Mutating a minibinder against EthD

The target is the ethyl tert-butyl ether degradation protein EthD from Pseudomonadota.

Target sequence: MFKIMIFARRKAGLSREELMSIYEEEHIALTNDLVAQEKLPPMVDYRRNYIDHDSAMNVGAIDFDVVTEVWFEDQAGFEANRRGLSDPQVAQLVGEDMAKFLDLTDIRYVVVDERRGGGEAP

Starting binder sequence: MEIRFAGEPDEEKLEAALAGALQYREAGGRDARVALRLAADSLRERGLRPANAPEVFDRPVESLPDDAEVERILDQLRRLVRELRAR

Co-folded model of the target and the binder:
């Protein structure tokens, strides 16, 4: 299993509800369409986690609004996703759609080592 | 090279114009001409015309920018979006 996490802020002026609506309805539909057209490989799992800022238990502000988690079978699956997203036409479609709801000047991508409840790797 | 606009560009249109080029680079795209062409075509489509567009975007093949120059150009435009947003 190969996993990435993506940390992003919502576009300036959007409410949390607007962020969720556009991401879940428009962006997911685009992603599914690109997978159906075989322009992107299927993901093993694809989860969006929208931060509830009112629930924060610290004195500092959390500087992102959504954490997206994507799983691939292995590194080769991740590399195929990168190749699909770097096709100019795909990059244009995905980037323009993301501009509707994310701050494109502040997106952070990381590869993670995931562990489950008993400390097992997934 | 620094991108120059005659006036103040619309922040939302500028960010949208950069979106494809930024995504291409984030996905690991390494062809500098592709990255700048994505930005240039999208700027033109949105009616944003940099004063020095020919010197930046319409270069001959033998003078195509390298990855470092593309990064500097895109970073300048990202900073401009942030500055316009902060107003």
């Amino acid at each position: 299993m190969f996993k990435i996490m993506i940390f992003a802020r919502r576009k300036a002026g959007l409410s949390r509800e607007e962020l969720m609506s556009i991401y879940e309805e428009e962006h997911i539909a685009l992603t599914n369409d690109l997978v159906a057209q075989e322009k992107l490989p299927p993901m093993v799992d694809y989860r969006r986690n929208y931060i509830d800022h009112d629930s924060a238990m610290n004195v500092g502000a959390i500087d992102f609004d959504v954490v997206t988690e994507v799983w691939f079978e292995d590194q080769a699956g991740f590399e195929a996703n990168r190749r699909g997203l770097s096709d100019p036409q795909v990059a244009q479609l995905v980037g323009e759609d993301m501009a509707k709801f994310l701050d494109l000047t502040d997106i952070r991508y990381v590869v993670v080592d995931e562990r489950r409840g008993g400390g097992e790797a997934p | 090279m620094e991108i120059r606009f005659a006036g103040e560009p619309d922040e939302e249109k500028l960010e949208a114009a950069l979106a494809g080029a930024l995504q291409y680079r984030e996905a690991g795209g390494r062809d500098a001409r592709v990255a700048l062409r994505l930005a240039a075509d999208s700027l033109r489509e949105r009616g944003l015309r940099p004063a020095n567009a020919p010197e930046v975007f319409d270069r001959p093949v033998e003078s195509l920018p390298d990855d470092a120059e593309v990064e500097r150009i895109l970073d300048q435009l990202r900073r401009l979006v942030r500055e316009l947003r902060a107003r």

All structures and outcomes here are computed predictions, not measurements, and real binding may differ.

1. The first variant makes E15->Q and R78->I in the starting binder. E15 packs against target L104 and hydrogen bonds to its backbone, but lies near the target's acidic D103; R78 rests on target T105. The predicted effect is positive, and this becomes the baseline. Q15 keeps the L104 interactions, while I78 has no steady contact. The amide probably preserves the hydrogen bond without repelling D103, though the mutations are not tested separately.

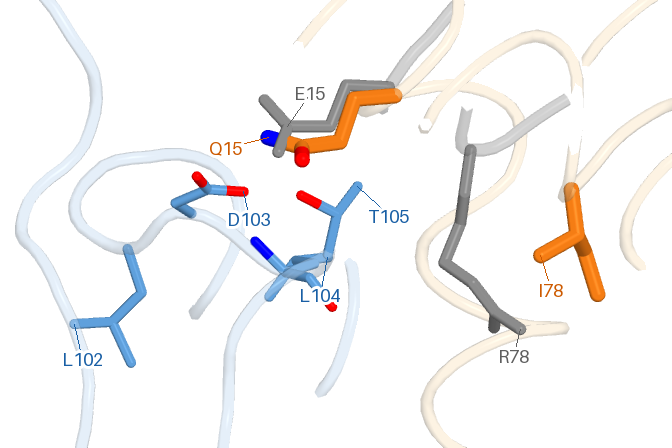
E15->Q and R78->I near target L102 to T105, with old side chains in gray, new ones in orange and target residues in blue. Each close-up shows one of several predicted models, with close polar atoms joined by dashes; only those that persist from model to model count as bonds in the text.

2. Next come Q15->D and S42->N. Q15 holds the backbone of target L104, and S42 only grazes target Q92 and E96. The pair is predicted to be harmful and is dropped. N42 gains a hydrogen bond to Q92, and binder R82 one to the target's T105 backbone, but D15 loses L104 and merely brushes target A99. Aspartate may be too short, as well as unfavorably charged, for this loop.

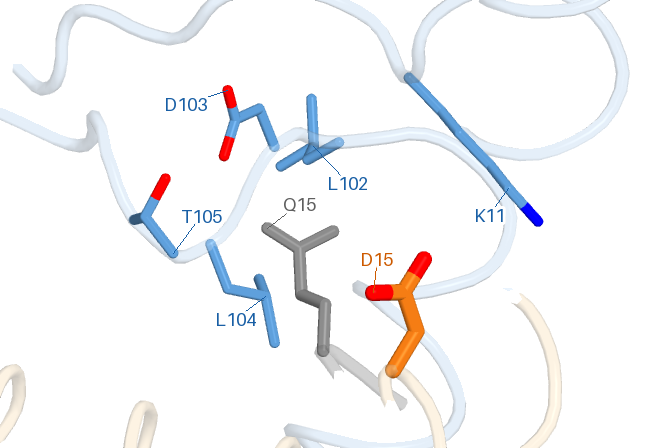
Q15->D beside target K11 and L102 to T105.

3. G20->L is paired with R85->Y. G20 lightly touches target A91 and Q92, while R85 forms a salt bridge with target D103, close to the like charge of target R9. The predicted effect is strongly negative, so the baseline stays. The binder can no longer be placed reliably. Leucine may crowd the target helix, and tyrosine cannot replace the salt bridge.

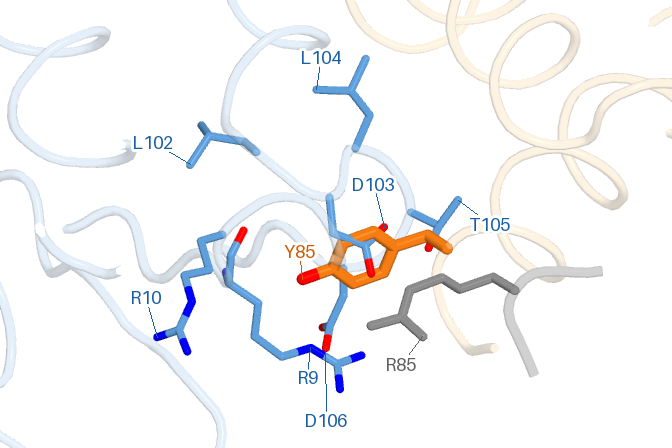
R85->Y overlaid on the baseline's pose, near target R9, R10 and L102 to D106.

4. This variant combines G20->T, Q23->M, A27->W and G29->T. Q23 lies against target A91, V94 and G95, and A27 against target L85 and S86; G20 skims target A91 and Q92, and G29 skims S86. The set is predicted to be very harmful and is discarded. No dependable complex emerges. One plausible cause is added bulk where small residues let the helices approach closely.

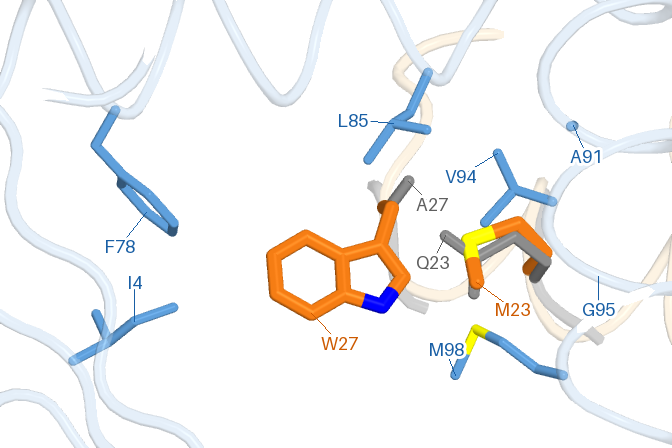
Q23->M and A27->W with target I4, F78, L85, A91, V94, G95 and M98.

5. Here the mutations are A19->L, A27->D, V34->I and R46->K. On the target, A19 meets G95, A27 meets L85 and S86, V34 covers P88, and R46 pairs with E96. With a strongly negative predicted effect, none is kept. The binding geometry is uncertain, but leucine may not fit opposite G95, and burying aspartate beside L85 could be costly.

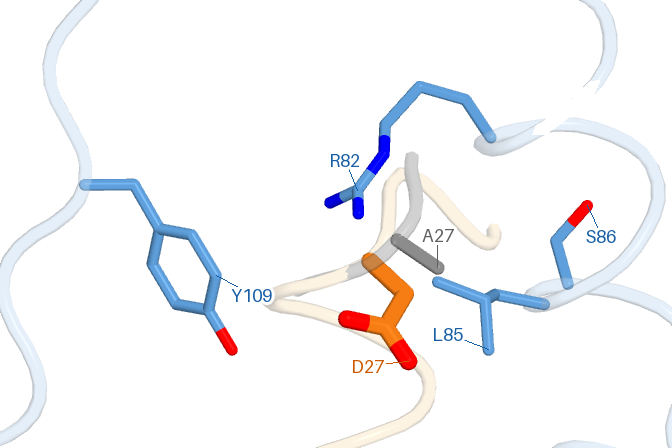
A27->D overlaid on the baseline's pose, with target R82, L85, S86 and Y109.

6. Q15->E comes with A21->F, Q23->I and A27->S. Q15 bonds to the target's L104 backbone, A21 has no steady partner, Q23 touches target A91, V94 and G95, and A27 touches target L85 and S86. The predicted effect is negative, leaving the baseline unchanged. I23 packs against target A91, G95 and M98, S27 adds a backbone hydrogen bond to target R82, and binder S42 bonds to target Q92. However, E15 leaves L104 and only grazes target K11, a loss that may outweigh those gains.

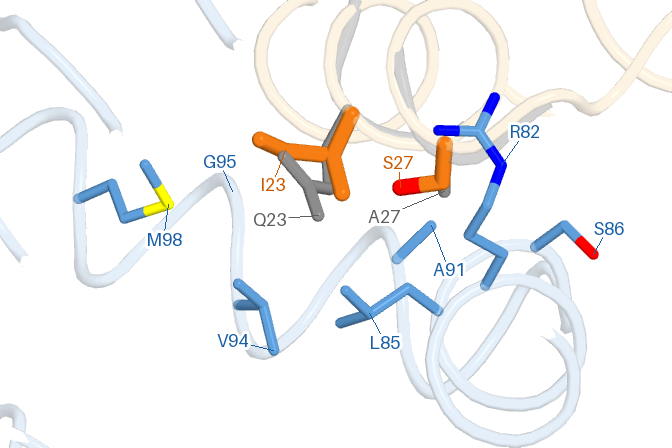
Q23->I and A27->S among target R82, L85, S86, A91, V94, G95 and M98.

7. The next set is A16->Y, L22->A, L38->R and V81->I. A16 just reaches target A99, L22 contacts target L104, L38 lies over target P88 and Q92, and V81 meets target T105. This is predicted to be very harmful and is set aside. With no trustworthy pose, the cause is unclear, although removing both leucines plausibly costs hydrophobic packing.

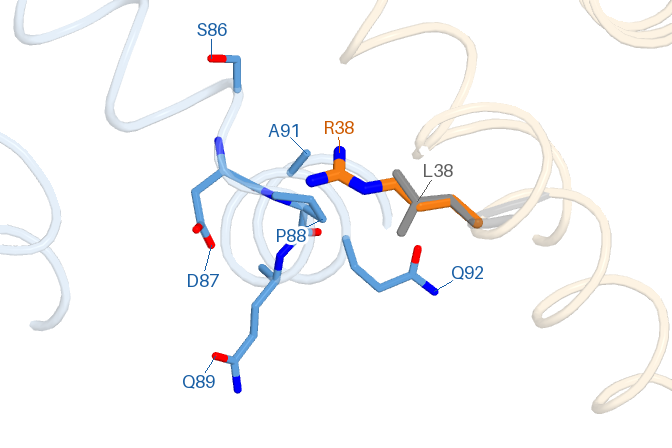
L38->R overlaid on the baseline's pose, near target S86 to Q89, A91 and Q92.

8. Y24->S and E26->K both alter the binder's first helix, where Y24 leans on target S86 and E26 on target Y109. The predicted effect is strongly negative, and neither is carried forward. The binder finds no well-defined position. Serine gives up the ring's broad packing surface, and lysine might be repelled by target R82; either could contribute.

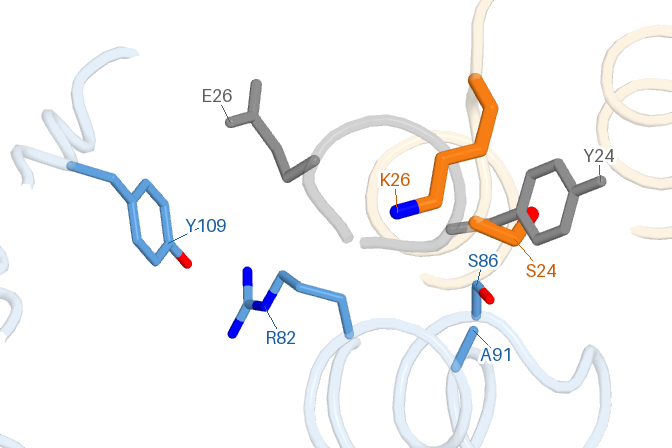
E26->K and Y24->S overlaid on the baseline's pose, with target R82, S86, A91 and Y109.

9. This variant carries E12->D, A19->M, A27->W and R82->L. E12 makes a salt bridge with target K11, A19 faces target G95, A27 faces target L85 and S86, and binder R82 rests on target T105. Together they are predicted to be very harmful, so the baseline stands. New contacts cannot be read reliably. As in variants 4 and 5, enlarging closely packed alanines is a reasonable suspect.

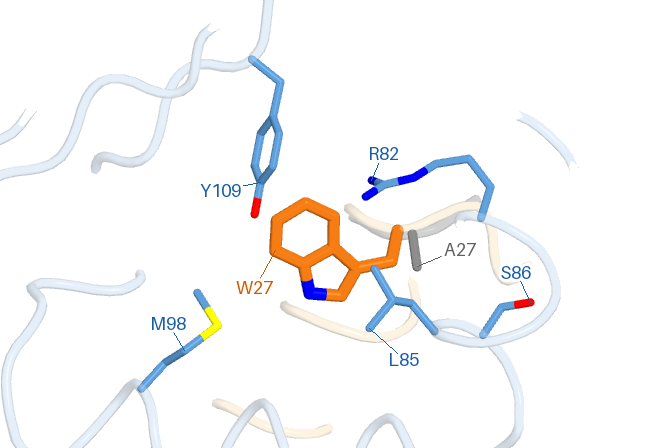
A27->W overlaid on the baseline's pose, with target R82, L85, S86, M98 and Y109.

10. A19->Y and V34->Y replace residues that sit against target G95 and P88, respectively. The predicted effect is strongly negative, and both are dropped. No convincing arrangement of the complex remains. Glycine and proline allow a close approach to the target's main chain, so large rings here probably hold the surfaces apart.

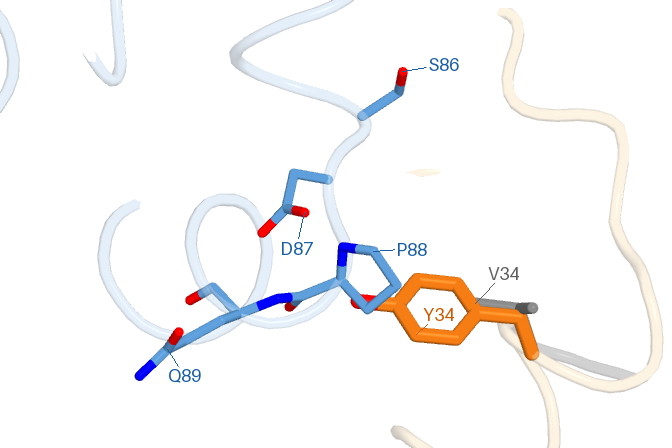
V34->Y overlaid on the baseline's pose, beside target S86 to Q89.

11. Now E12->D, L18->V, Q23->V and E26->A are made together. E12 pairs with target K11, L18 has no steady contact, Q23 covers target A91, V94 and G95, and E26 touches target Y109. The combination is predicted to be helpful and becomes the baseline. D12 retains the salt bridge, V23 packs against A91 and V94, and A26 still meets Y109. Binder Q15 adds hydrogen bonds to the backbone of target A99 and L102, and the backbone of binder A27 bonds to target R82. Smaller side chains may let the helix settle better, though no single mutation can be credited.

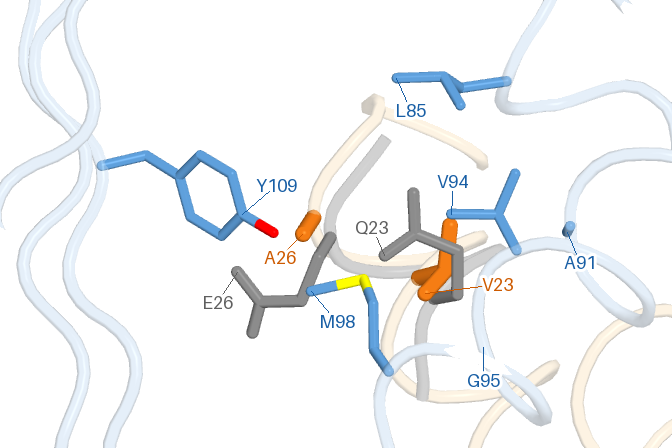
Q23->V and E26->A with target L85, A91, V94, G95, M98 and Y109.

12. The mutations are L22->D, Y24->F, L38->D and R46->F. The original residues contact target L104, S86, P88 and E96, in that order, the last through a salt bridge. The predicted effect is strongly negative, and the variant is discarded. Its placement is unresolved. Likely costs are the acids put at hydrophobic contacts and the loss of a charge partner for E96; the milder Y24->F cannot be judged separately.

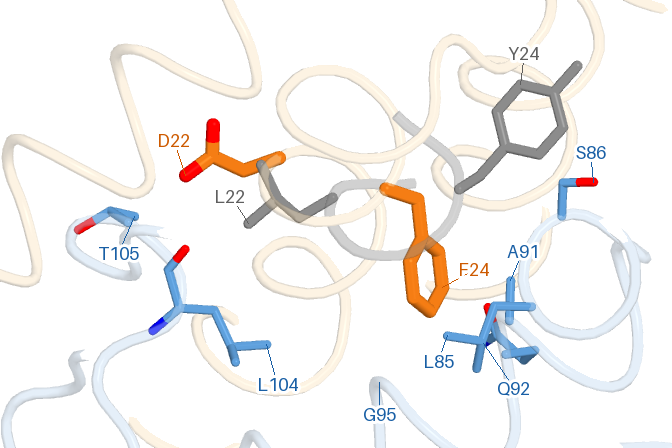
Y24->F and L22->D overlaid on the baseline's pose, with target residues including S86, A91, G95 and L104.

13. E11->P is combined with V81->I. Binder E11 has no steady contact with the target, while V81 touches target T105. The predicted effect is positive, and both join the baseline. P11 stays off the interface, I81 keeps T105, and binder I78 now reaches it too. Binder D12 and Q15 gain packing against target K11 and A99, while binder L22 and R85 lose packing against target L104 and D103. Isoleucine may fill the space around T105 better, and proline may suit the start of the first helix.

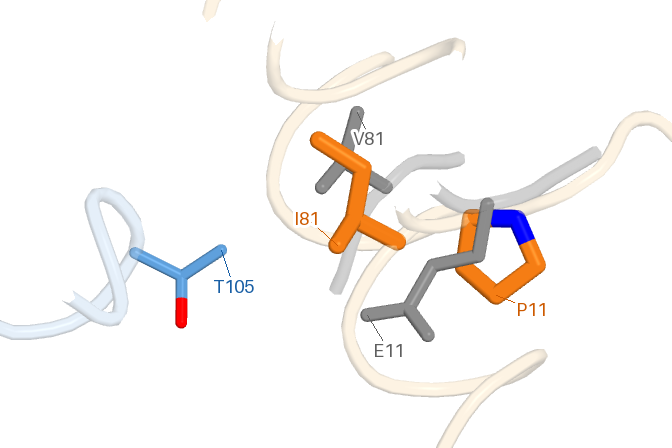
V81->I and E11->P, shown with target T105.

14. This variant makes V34->K and R82->T. V34 sits on target P88, and binder R82 packs against target T105, hydrogen bonding to its side chain and backbone. The pair is predicted to be very harmful and is not kept. K34 still meets P88 and bonds to the target's S86 backbone, but T82 hardly reaches T105, and binder A27 loses S86. Losing arginine's reach and hydrogen bonds seems the likelier cause, though lysine may contribute.

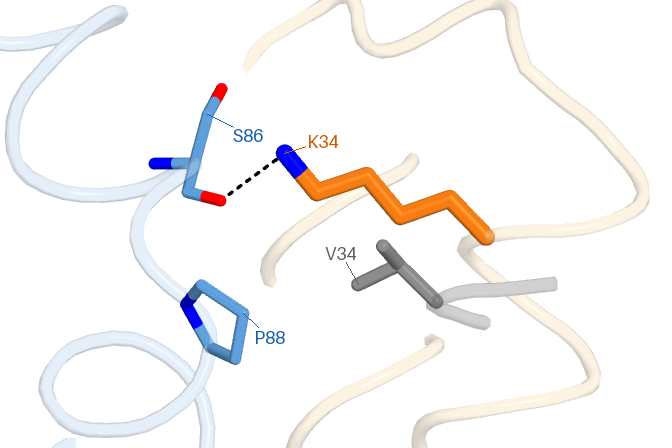
V34->K next to target S86 and P88.

15. M1->Q, D12->E, Q15->E and L48->I come next. M1 and L48 are loop residues without steady target contacts, D12 pairs with target K11, and Q15 bonds to the backbone of target A99, L102 and L104. The predicted effect is strongly negative, so the baseline holds. Both glutamates form salt bridges with K11, but E15 loses the A99 and L102 bonds and sits near target D103. Binder A27 and V34 also lose packing. Unlike glutamine, charged glutamate cannot donate hydrogen bonds to backbone carbonyls, which probably matters here.

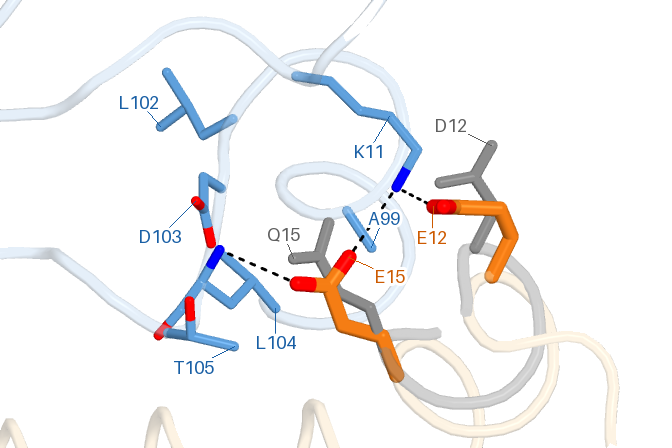
Q15->E and D12->E with target K11, A99 and L102 to T105.

16. D12->E is now paired with Q15->D, again changing the partners of target K11 and of the target backbone at A99, L102 and L104. This is predicted to be very harmful and is dropped. E12 keeps the salt bridge, but D15 only brushes K11 and A99, and binder A27, V34 and I81 lose packing against target R82, P88 and T105. Losing the anchor at position 15 may shift the whole binder.

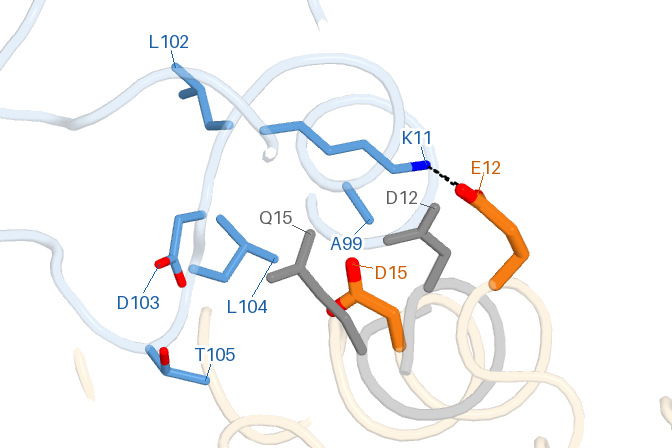
Q15->D and D12->E with target K11, A99 and L102 to T105.

17. Q15->D is made alongside I81->V. Q15 holds the target backbone at A99, L102 and L104, and I81 rests on target T105. The predicted effect is strongly negative, and the baseline is retained. D15 scarcely contacts A99. V81 still touches T105, but binder I78 loses it, binder R82 loses its bond to the T105 side chain, and binder A27 loses its bond to target R82. Since variants 2 and 16 share D15, it is the leading suspect, although the smaller valine may add to the loss.

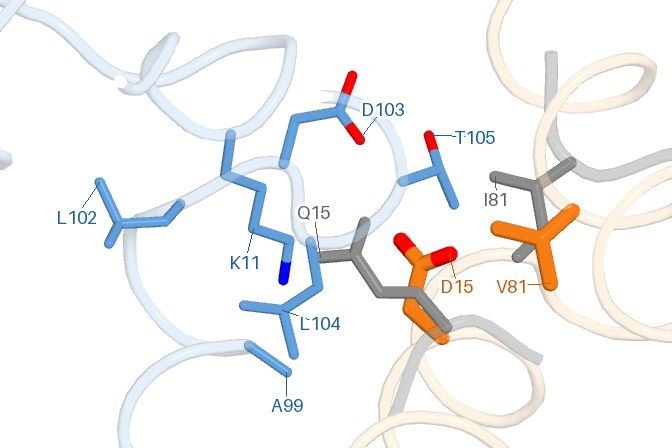
Q15->D and I81->V with target K11, A99 and L102 to T105.

The best design overall is variant 13, which carries E11->P, E12->D, E15->Q, L18->V, Q23->V, E26->A, R78->I and V81->I. It is predicted to be far better than the start, and its interface is modelled with confidence.

Final binder sequence: MEIRFAGEPDPDKLQAAVAGALVYRAAGGRDARVALRLAADSLRERGLRPANAPEVFDRPVESLPDDAEVERILDQLIRLIRELRAR

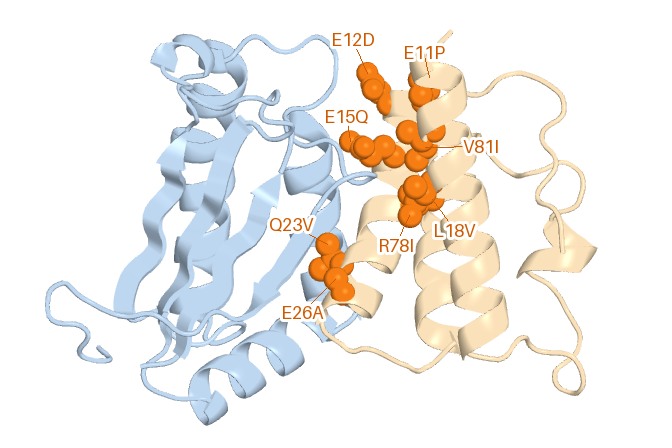
The whole final complex, with the target in pale blue, the binder in pale orange and side chains that differ from the start as orange spheres.

Against this target, the predictions favor a neutral hydrogen bond donor, glutamine, at binder position 15, reaching the backbone of target A99, L102 and L104. Around it they favor an acid at 12 for target K11, arginine at 85 for target D103, and arginine at 82 with isoleucines at 78 and 81 around target T105. Along the target's helical surface, they favor small residues at binder positions 19, 20, 26 and 27, a compact valine at 23, and tyrosine at 24 against target S86. Aliphatic side chains at 34 and 38 cover target P88, and arginine at 46 pairs with target E96.

The clearest thing to avoid is an acid at binder position 15, since every variant that introduces one is predicted to do worse. The predictions also disfavor bulk at 19, 20 or 27, charged or aromatic replacements at 34, charges at 22 or 38, and loss of the interface arginines. Because every variant changes several residues, these preferences are inferred from combinations, and they are least certain where no reliable pose is predicted.